Biochemist: The target is a bacterial GatB/YqeY domain-containing protein: MSLQQQLDDDLKTAMKAGEKARVGVLRMLRAEMTNARIERGHALDEAEILDVLTRYARKRRDAAAEYEKGGRQDLVDKELAEADIVQGYLPQALGEGELLELVEAVVRDLGAGGMQDMGRVMKETLQRAAGRADGAAVSALVKRRLAG

The starting minibinder is: DSQLEEIRLLKKIIRKMKKKFPKKKALRENRGELKKYMKELNDFEERMRREGAEAVADELDKVLMEVLKFLEKVVDKILAE

Predicted starting complex, target first:
Amino acid sequence: MSLQQQLDDDLKTAMKAGEKARVGVLRMLRAEMTNARIERGHALDEAEILDVLTRYARKRRDAAAEYEKGGRQDLVDKELAEADIVQGYLPQALGEGELLELVEAVVRDLGAGGMQDMGRVMKETLQRAAGRADGAAVSALVKRRLAG
Amino acid sequence: DSQLEEIRLLKKIIRKMKKKFPKKKALRENRGELKKYMKELNDFEERMRREGAEAVADELDKVLMEVLKFLEKVVDKILAE
Repeated sequence: MSLQQQLDDDLKTAMKAGEKARVGVLRMLRAEMTNARIERGHALDEAEILDVLTRYARKRRDAAAEYEKGGRQDLVDKELAEADIVQGYLPQALGEGELLELVEAVVRDLGAGGMQDMGRVMKETLQRAAGRADGAAVSALVKRRLAG
Repeated sequence: DSQLEEIRLLKKIIRKMKKKFPKKKALRENRGELKKYMKELNDFEERMRREGAEAVADELDKVLMEVLKFLEKVVDKILAE
């Protein structure tokens, strides 16, 4: 079953079960995927769908951080709960050791030797991680590896 | 009450719009605004449920689903061309 079909089926199930928060998230994800189809001019492949989900979850966590500055814990909790719903469709995040191994593999494969290679290593690492790694975490590891 | 009646009028307008598919250019030019509008309606629905206005929230849920399905059908047709 494709990710697109799973999201469609889960929305239907959530509506029948009266799971209102889940319905709202899944409906907005379908809206975001439709907007991406318009922008790109073609149907989305699996990687493109994962990108939409990853961006949506990040926007929820960013909004929570802003609400925290305003002391609105109720909205923080809501945004984080929504992010968690989306996270359940994403591949499990790489552990620190797994990410380090990925960075080392990329450095080796590209023949990278220093900070002048940072951009190439970052791009390849994130591509191979396929949504399983945070850009800031990758940046820190790559910077440490290339600087040392 | 008046919020529920306004939502019913919105649904009627949307059904009238469904009889004419928007052109690809118009859809592309308005996609960001449409996304923003859907988010605002979704947030309004959540607020209505929090405040106990379940009938209003249920009607908003129907409107949001109608809009989403219509948009998907239009995009499906445009991309199939």

Where do they meet?

Structural biologist: Mainly along the target helix running from Arg27 to Glu39. The binder's third and fourth helices cover Met28, Ala31 and Ile38, while acidic side chains pair with the target's Arg27, Arg30 and Arg37. All structures and outcomes here are computed, and none is measured. Each round alters the template, the best design so far. Swapped residues are the binder's, and their partners are the target's.

Biochemist: The first round is D1S and D61S. Asp1 has no steady partner, and Asp61 forms a salt bridge with Arg27. Harmful or helpful?

Structural biologist: Helpful, as predicted, so this becomes the template. Ser1 stays free and Ser61 hydrogen-bonds to Arg27. A small neutral partner may suffice for that arginine, though neither swap is tested alone.

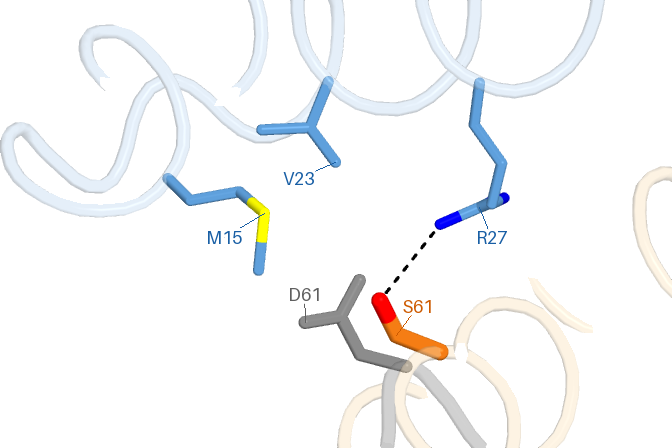
D61S beside target Met15, Val23 and Arg27, with the old side chain gray, the new one orange and target residues blue. Only one of the repeated predictions is pictured each time, with dashes for its possible hydrogen bonds; the text follows the consensus of the predictions, so the two can differ.

Biochemist: Next, R28A, D76S and L79A. Arg28 grazes Ile38, Glu39 and Gly41, Asp76 pairs with Arg37, and Leu79 rests against Arg37, Gly41 and His42. Any binding penalty?

Structural biologist: Yes, a large predicted one. Ala28 loses contact, while Ser76 and Ala79 only brush Arg37. Giving up both charge pairing and packing probably loosens this end.

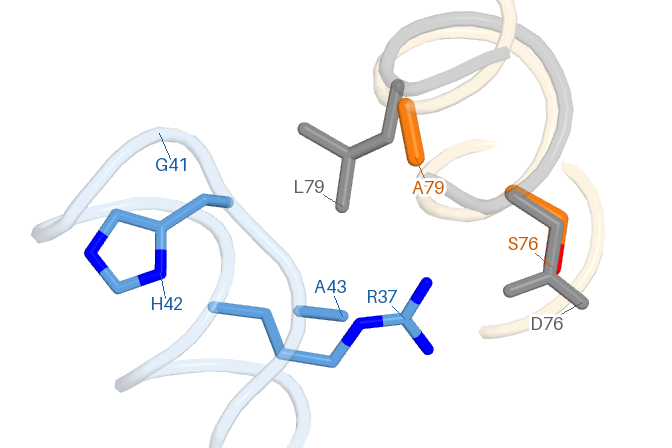
L79A and D76S with target Arg37, Gly41 and His42.

Biochemist: R50L, M65Q and V75D? Arg50 sits by the target's Arg72 and Leu75, Met65 against Leu11, Met15 and Arg27, and Val75 against Arg37 and Ile38. The effect?

Structural biologist: Negative, strongly, and the prediction finds no reliable arrangement. Polar groups at 65 and 75 may be costly against greasy surfaces.

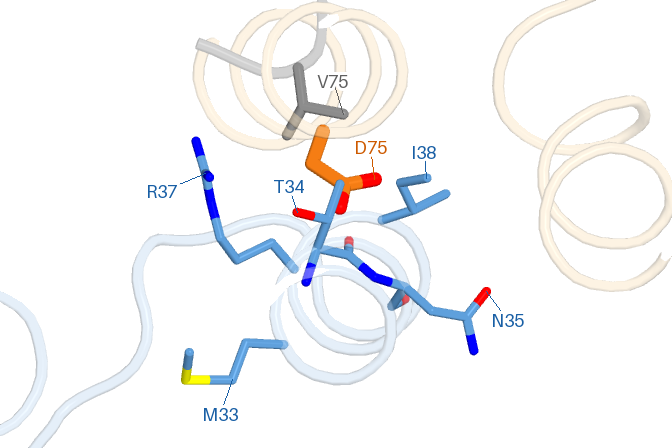
V75D laid onto the template's pose, near target Thr34, Arg37 and Ile38.

Biochemist: N42F and E45Y. Asn42 hydrogen-bonds to Arg27 and touches Met28, and Glu45 pairs with Arg27. Your best estimate for binding?

Structural biologist: Weaker, by this estimate. Both rings reach Met28, and Phe42 also meets Ala31, Glu32 and Asn35, but the binder shifts. The added packing apparently cannot repay the lost bonds to Arg27.

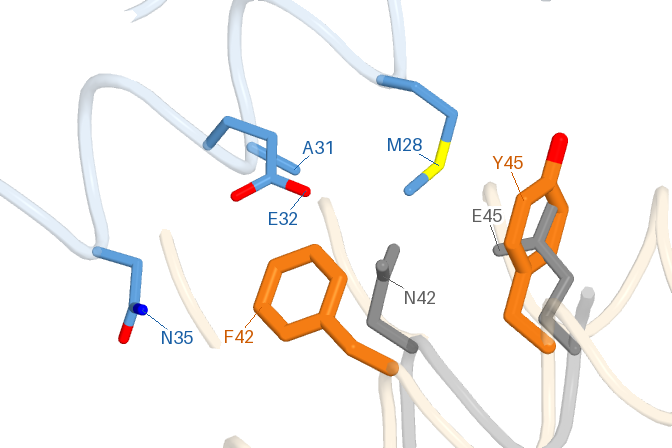
N42F and E45Y near target Met28, Ala31, Glu32 and Asn35, with the old binder laid onto the new pose.

Biochemist: E72K and L79S. Glu72 pairs with Arg30 and touches Thr34, and Leu79 still covers Arg37, Gly41 and His42. Do these help or harm?

Structural biologist: They do considerable predicted harm. Lys72 puts positive charge near Arg37, and Ser79 scarcely reaches it. Repulsion and lost packing could both contribute.

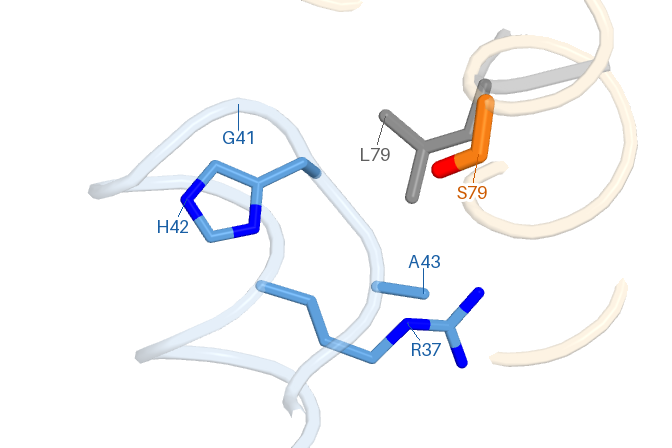
L79S with target Arg37, Gly41 and His42.

Biochemist: M17L, R31P and E45I. Met17 has no steady partner, Arg31 contacts Asn35, Ile38 and Glu39 with a hydrogen bond and salt bridge, and Glu45 pairs with Arg27. Is there a penalty?

Structural biologist: None; it's a predicted bonus, and the new template. Leu17 stays free, Pro31 lies against Ile38 and Glu39, and Ile45 grazes Arg27. The binder's Leu34 gains packing on Thr34 and Asn35, and its Lys35 gains a backbone hydrogen bond with Asn35. Proline may stiffen the loop and seat the following helix, but the credit cannot be divided.

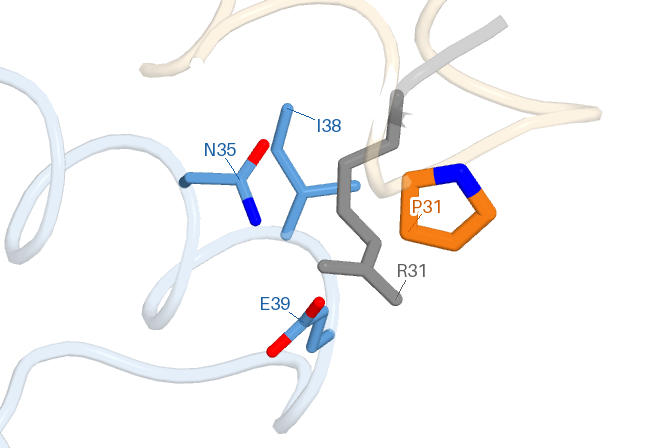
R31P with target Asn35, Ile38 and Glu39.

Biochemist: M38F, D43R and K73S. Met38 lies on Met28 and Ala31, and the others lack steady partners. What's the effect?

Structural biologist: Sharply negative, in the model. The binder shifts, with Phe38 against Ala31, Thr34, Asn35 and Ile38, while Arg43 and Ser73 remain free. The ring may be too bulky for the original fit.

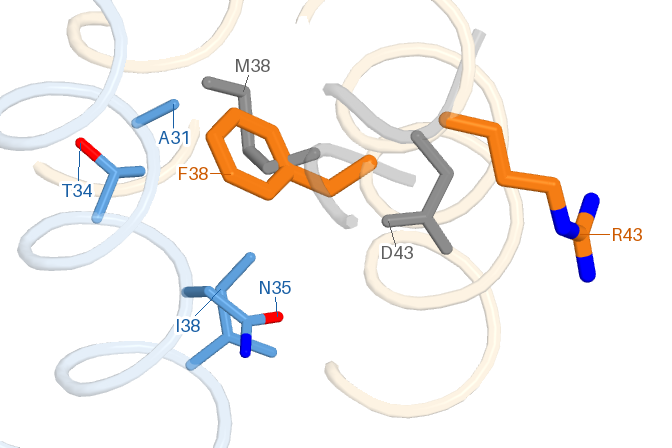
M38F and D43R with target Ala31, Thr34, Asn35 and Ile38, the old binder laid onto the new pose.

Biochemist: P31A, K36R and K73S. Only Pro31 has steady contacts, with Ile38 and Glu39. Would you expect stronger, weaker or unchanged binding?

Structural biologist: Much weaker, by this estimate. Ala31 just brushes Ile38, the other swaps touch nothing steadily, and the recent gains at the binder's Leu34 and Lys35 vanish. That fits proline organizing the loop.

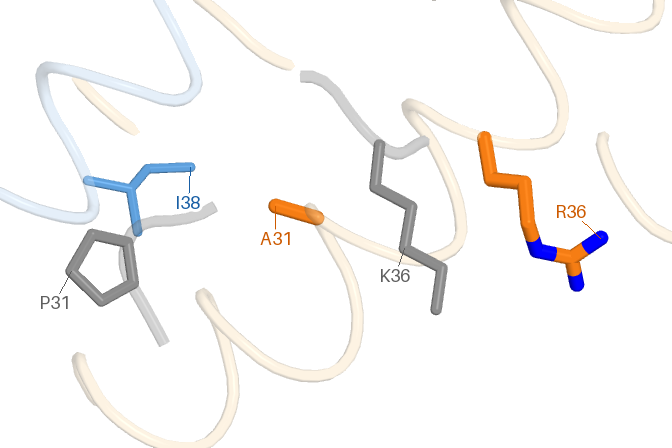
P31A and K36R with target Ile38, the old binder laid onto the new pose.

Biochemist: D43R and A57S, where neither original residue has a steady partner. Harmful or helpful?

Structural biologist: Harmful, the prediction says. Neither replacement finds a partner, yet the binder shifts, so direct contacts don't explain it. D43R also accompanied the shift with M38F, which cautions against blaming that ring alone.

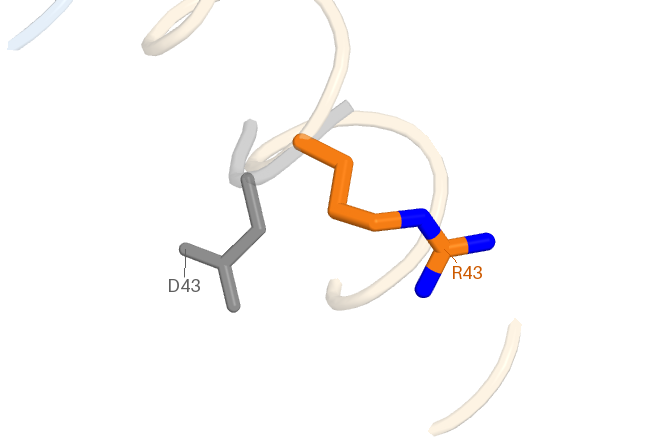
D43R with the old binder laid onto the new pose and no target residue close enough to draw.

Biochemist: M38L, D58V and D76E. Met38 covers Met28 and Ala31, Asp58 pairs with Lys20, and Asp76 with Arg37. Any cost?

Structural biologist: Yes, a heavy predicted cost. The pose moves, Leu38 hardly touches Ala31, Val58 loses contact, and Glu76 only grazes Arg37. Keeping a charge seems not to guarantee its salt bridge.

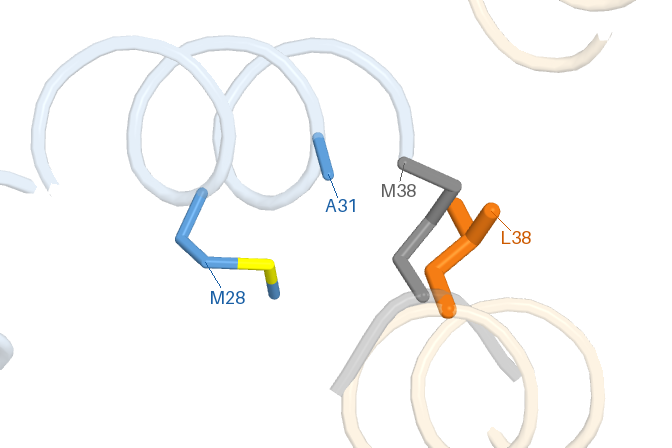
M38L with target Met28 and Ala31.

Biochemist: E46D, S61K and E72F. Glu46 pairs with Lys78 near Glu82, Ser61 hydrogen-bonds to Arg27, and Glu72 contacts Arg30 and Thr34. In a word?

Structural biologist: Negative, severely, with no trustworthy complex predicted. Lysine could repel Arg27, and phenylalanine cannot replace the salt bridge to Arg30.

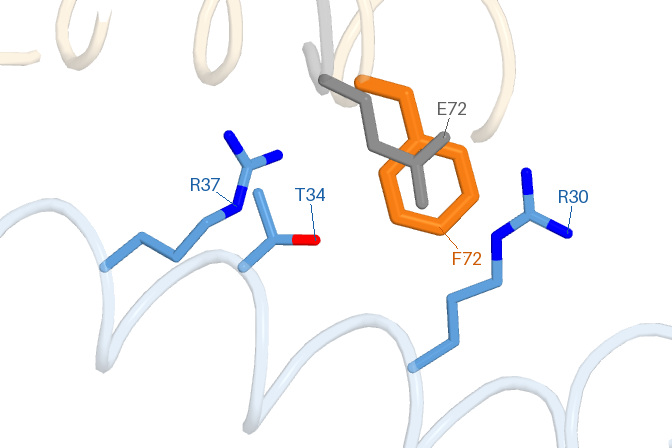
E72F laid onto the template's pose, near target Arg30, Thr34 and Arg37.

Biochemist: P31I, S61D and K69E. Pro31 touches Ile38 and Glu39, Ser61 bonds to Arg27, and Lys69 skims Arg30. Your estimate?

Structural biologist: Predicted binding weakens greatly. Ile31 meets Asn35 and Ile38, Asp61 restores its salt bridge, and Glu69 still only skims Arg30. The binder's Leu34 and Lys35 again lose the contacts that arrived with proline, suggesting hydrophobicity at 31 is not enough.

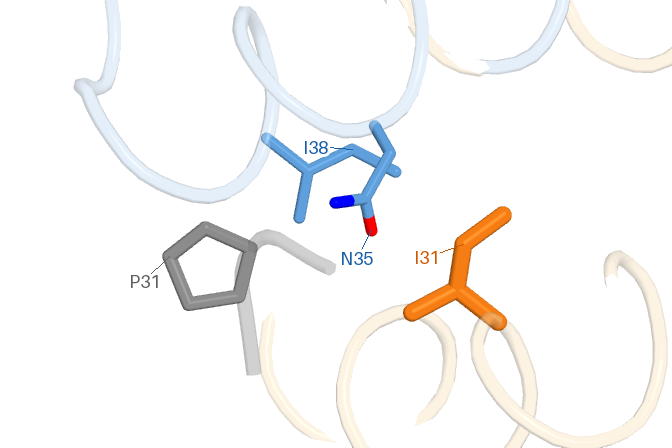
P31I near target Asn35 and Ile38, with the old binder laid onto the new pose.

Biochemist: E33V, L64Y and L79V. Glu33 grazes Asn35, Leu64 lies on Arg27, and Leu79 on Arg37 and Gly41. Help or harm?

Structural biologist: Help, by prediction, and all are carried into the template. Val33 still grazes Asn35, and Val79 sits against Arg37 and His42. Tyr64 covers Arg27 and Met28 and hydrogen-bonds to the backbone of Arg27. That combination of ring and hydroxyl plausibly contributes, though it isn't isolated.

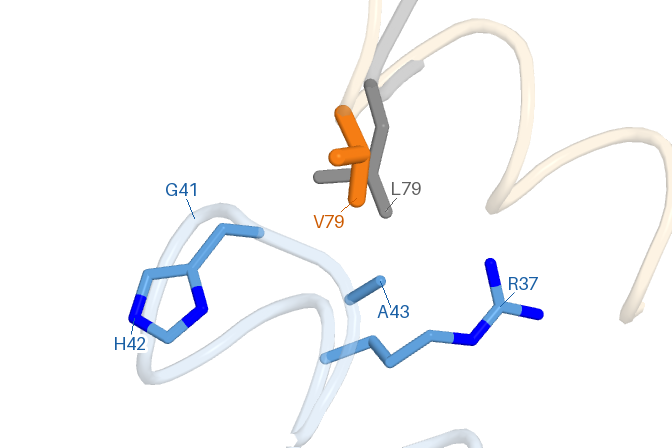
L79V with target Arg37, Gly41 and His42.

Biochemist: L27I, L68K and E72R. Leu27 touches Ile38, Leu68 covers Arg30 and Ala31, and Glu72 pairs with Arg30 beside Thr34. Any penalty?

Structural biologist: Yes, a large one, and no dependable pose is predicted. Added positive charges facing an arginine-rich helix are the likely trouble.

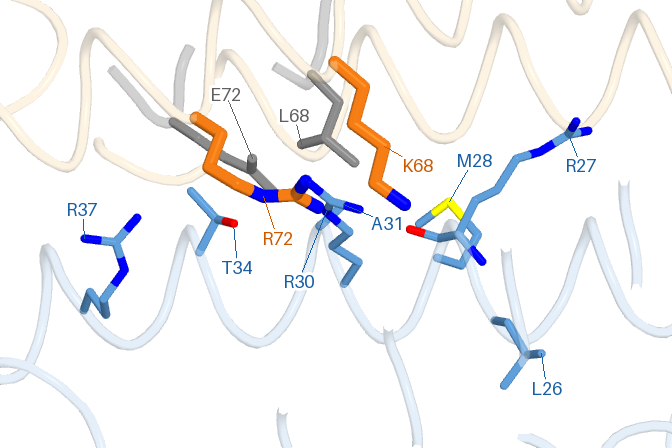
L68K and E72R laid onto the template's pose, near target Arg27, Arg30, Ala31 and Arg37.

Biochemist: L34W and L68F. Leu34 rests on Asn35, and Leu68 on Arg30 and Ala31. What's the effect?

Structural biologist: Very negative, in the prediction, which cannot place the binder confidently. Both sites may lie too close to the target helix to accommodate rings.

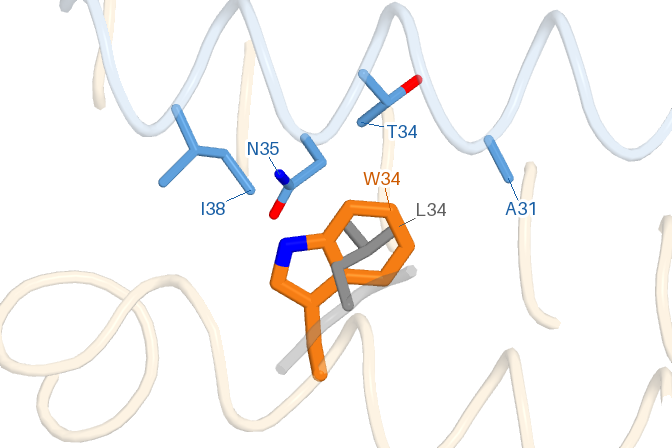
L34W with target Ala31, Thr34, Asn35 and Ile38.

Biochemist: L34I, E46A and Y64E. Leu34 touches Asn35, Glu46 pairs with Lys78, and Tyr64 engages Arg27 and Met28. Strengthened, weakened or preserved?

Structural biologist: Greatly weakened, by this estimate. Ile34 moves to Ile38 and Ala46 loses contact. Glu64 pairs with Arg27, but the hydrogen bonds to that residue from the binder's Tyr64 and Asn42 disappear. The new salt bridge apparently cannot cover those losses.

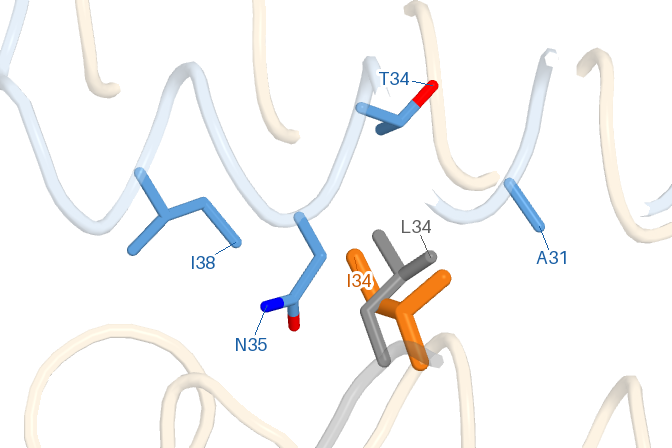
L34I with target Ala31, Thr34, Asn35 and Ile38.

Biochemist: N42Q, I45W and L68R. Asn42 engages Arg27 and Met28, Ile45 lies on Arg27, and Leu68 on Arg30 and Ala31. Harmful or helpful?

Structural biologist: Very harmful, as modelled, leaving no convincing pose. Crowding around Arg27 and repulsion from Arg30 are both plausible.

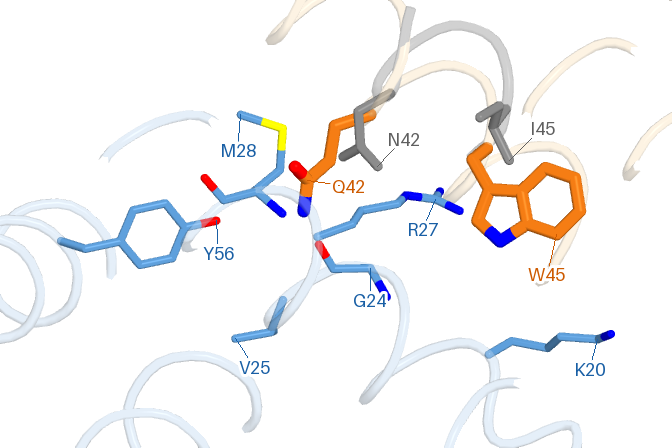
N42Q and I45W laid onto the template's pose, near target Gly24, Arg27 and Met28.

Biochemist: Which design comes out best?

Structural biologist: The one carrying D1S, M17L, R31P, E33V, E45I, D61S, L64Y and L79V. It has a confident modelled interface and is predicted to be far better than the start: SSQLEEIRLLKKIIRKLKKKFPKKKALRENPGVLKKYMKELNDFIERMRREGAEAVADELSKVYMEVLKFLEKVVDKIVAE

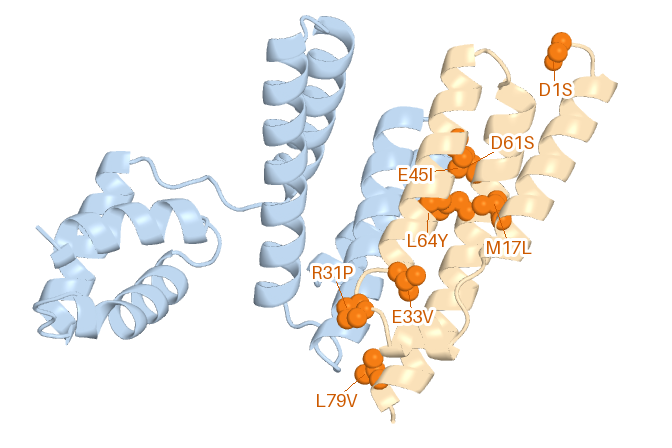
The final complex, with the target pale blue, the binder pale orange and changed side chains as orange spheres.

Biochemist: So what does this target want?

Structural biologist: The predictions favor snug hydrophobic packing bordered by acids. On the binder, that means Leu27, Leu34, Met38, Leu68 and Val75 along the main target helix, Met65 against Leu11 and Met15, and valine or leucine at 79. Acids at 46, 58, 72 and 76 meet the target's Lys78, Lys20, Arg30 and Arg37 respectively. Its Arg27 suits neutral partners, with hydrogen bonds from Asn42, Ser61 and Tyr64 and packing from Ile45. Proline is preferred in the binder's loop at 31.

They disfavor positive charges at 61, 68 and 72, rings at 34, 38, 42, 45 and 68, polar groups at 65 and 75, and very small residues at 79. Since the swaps come in groups, each preference remains an inference.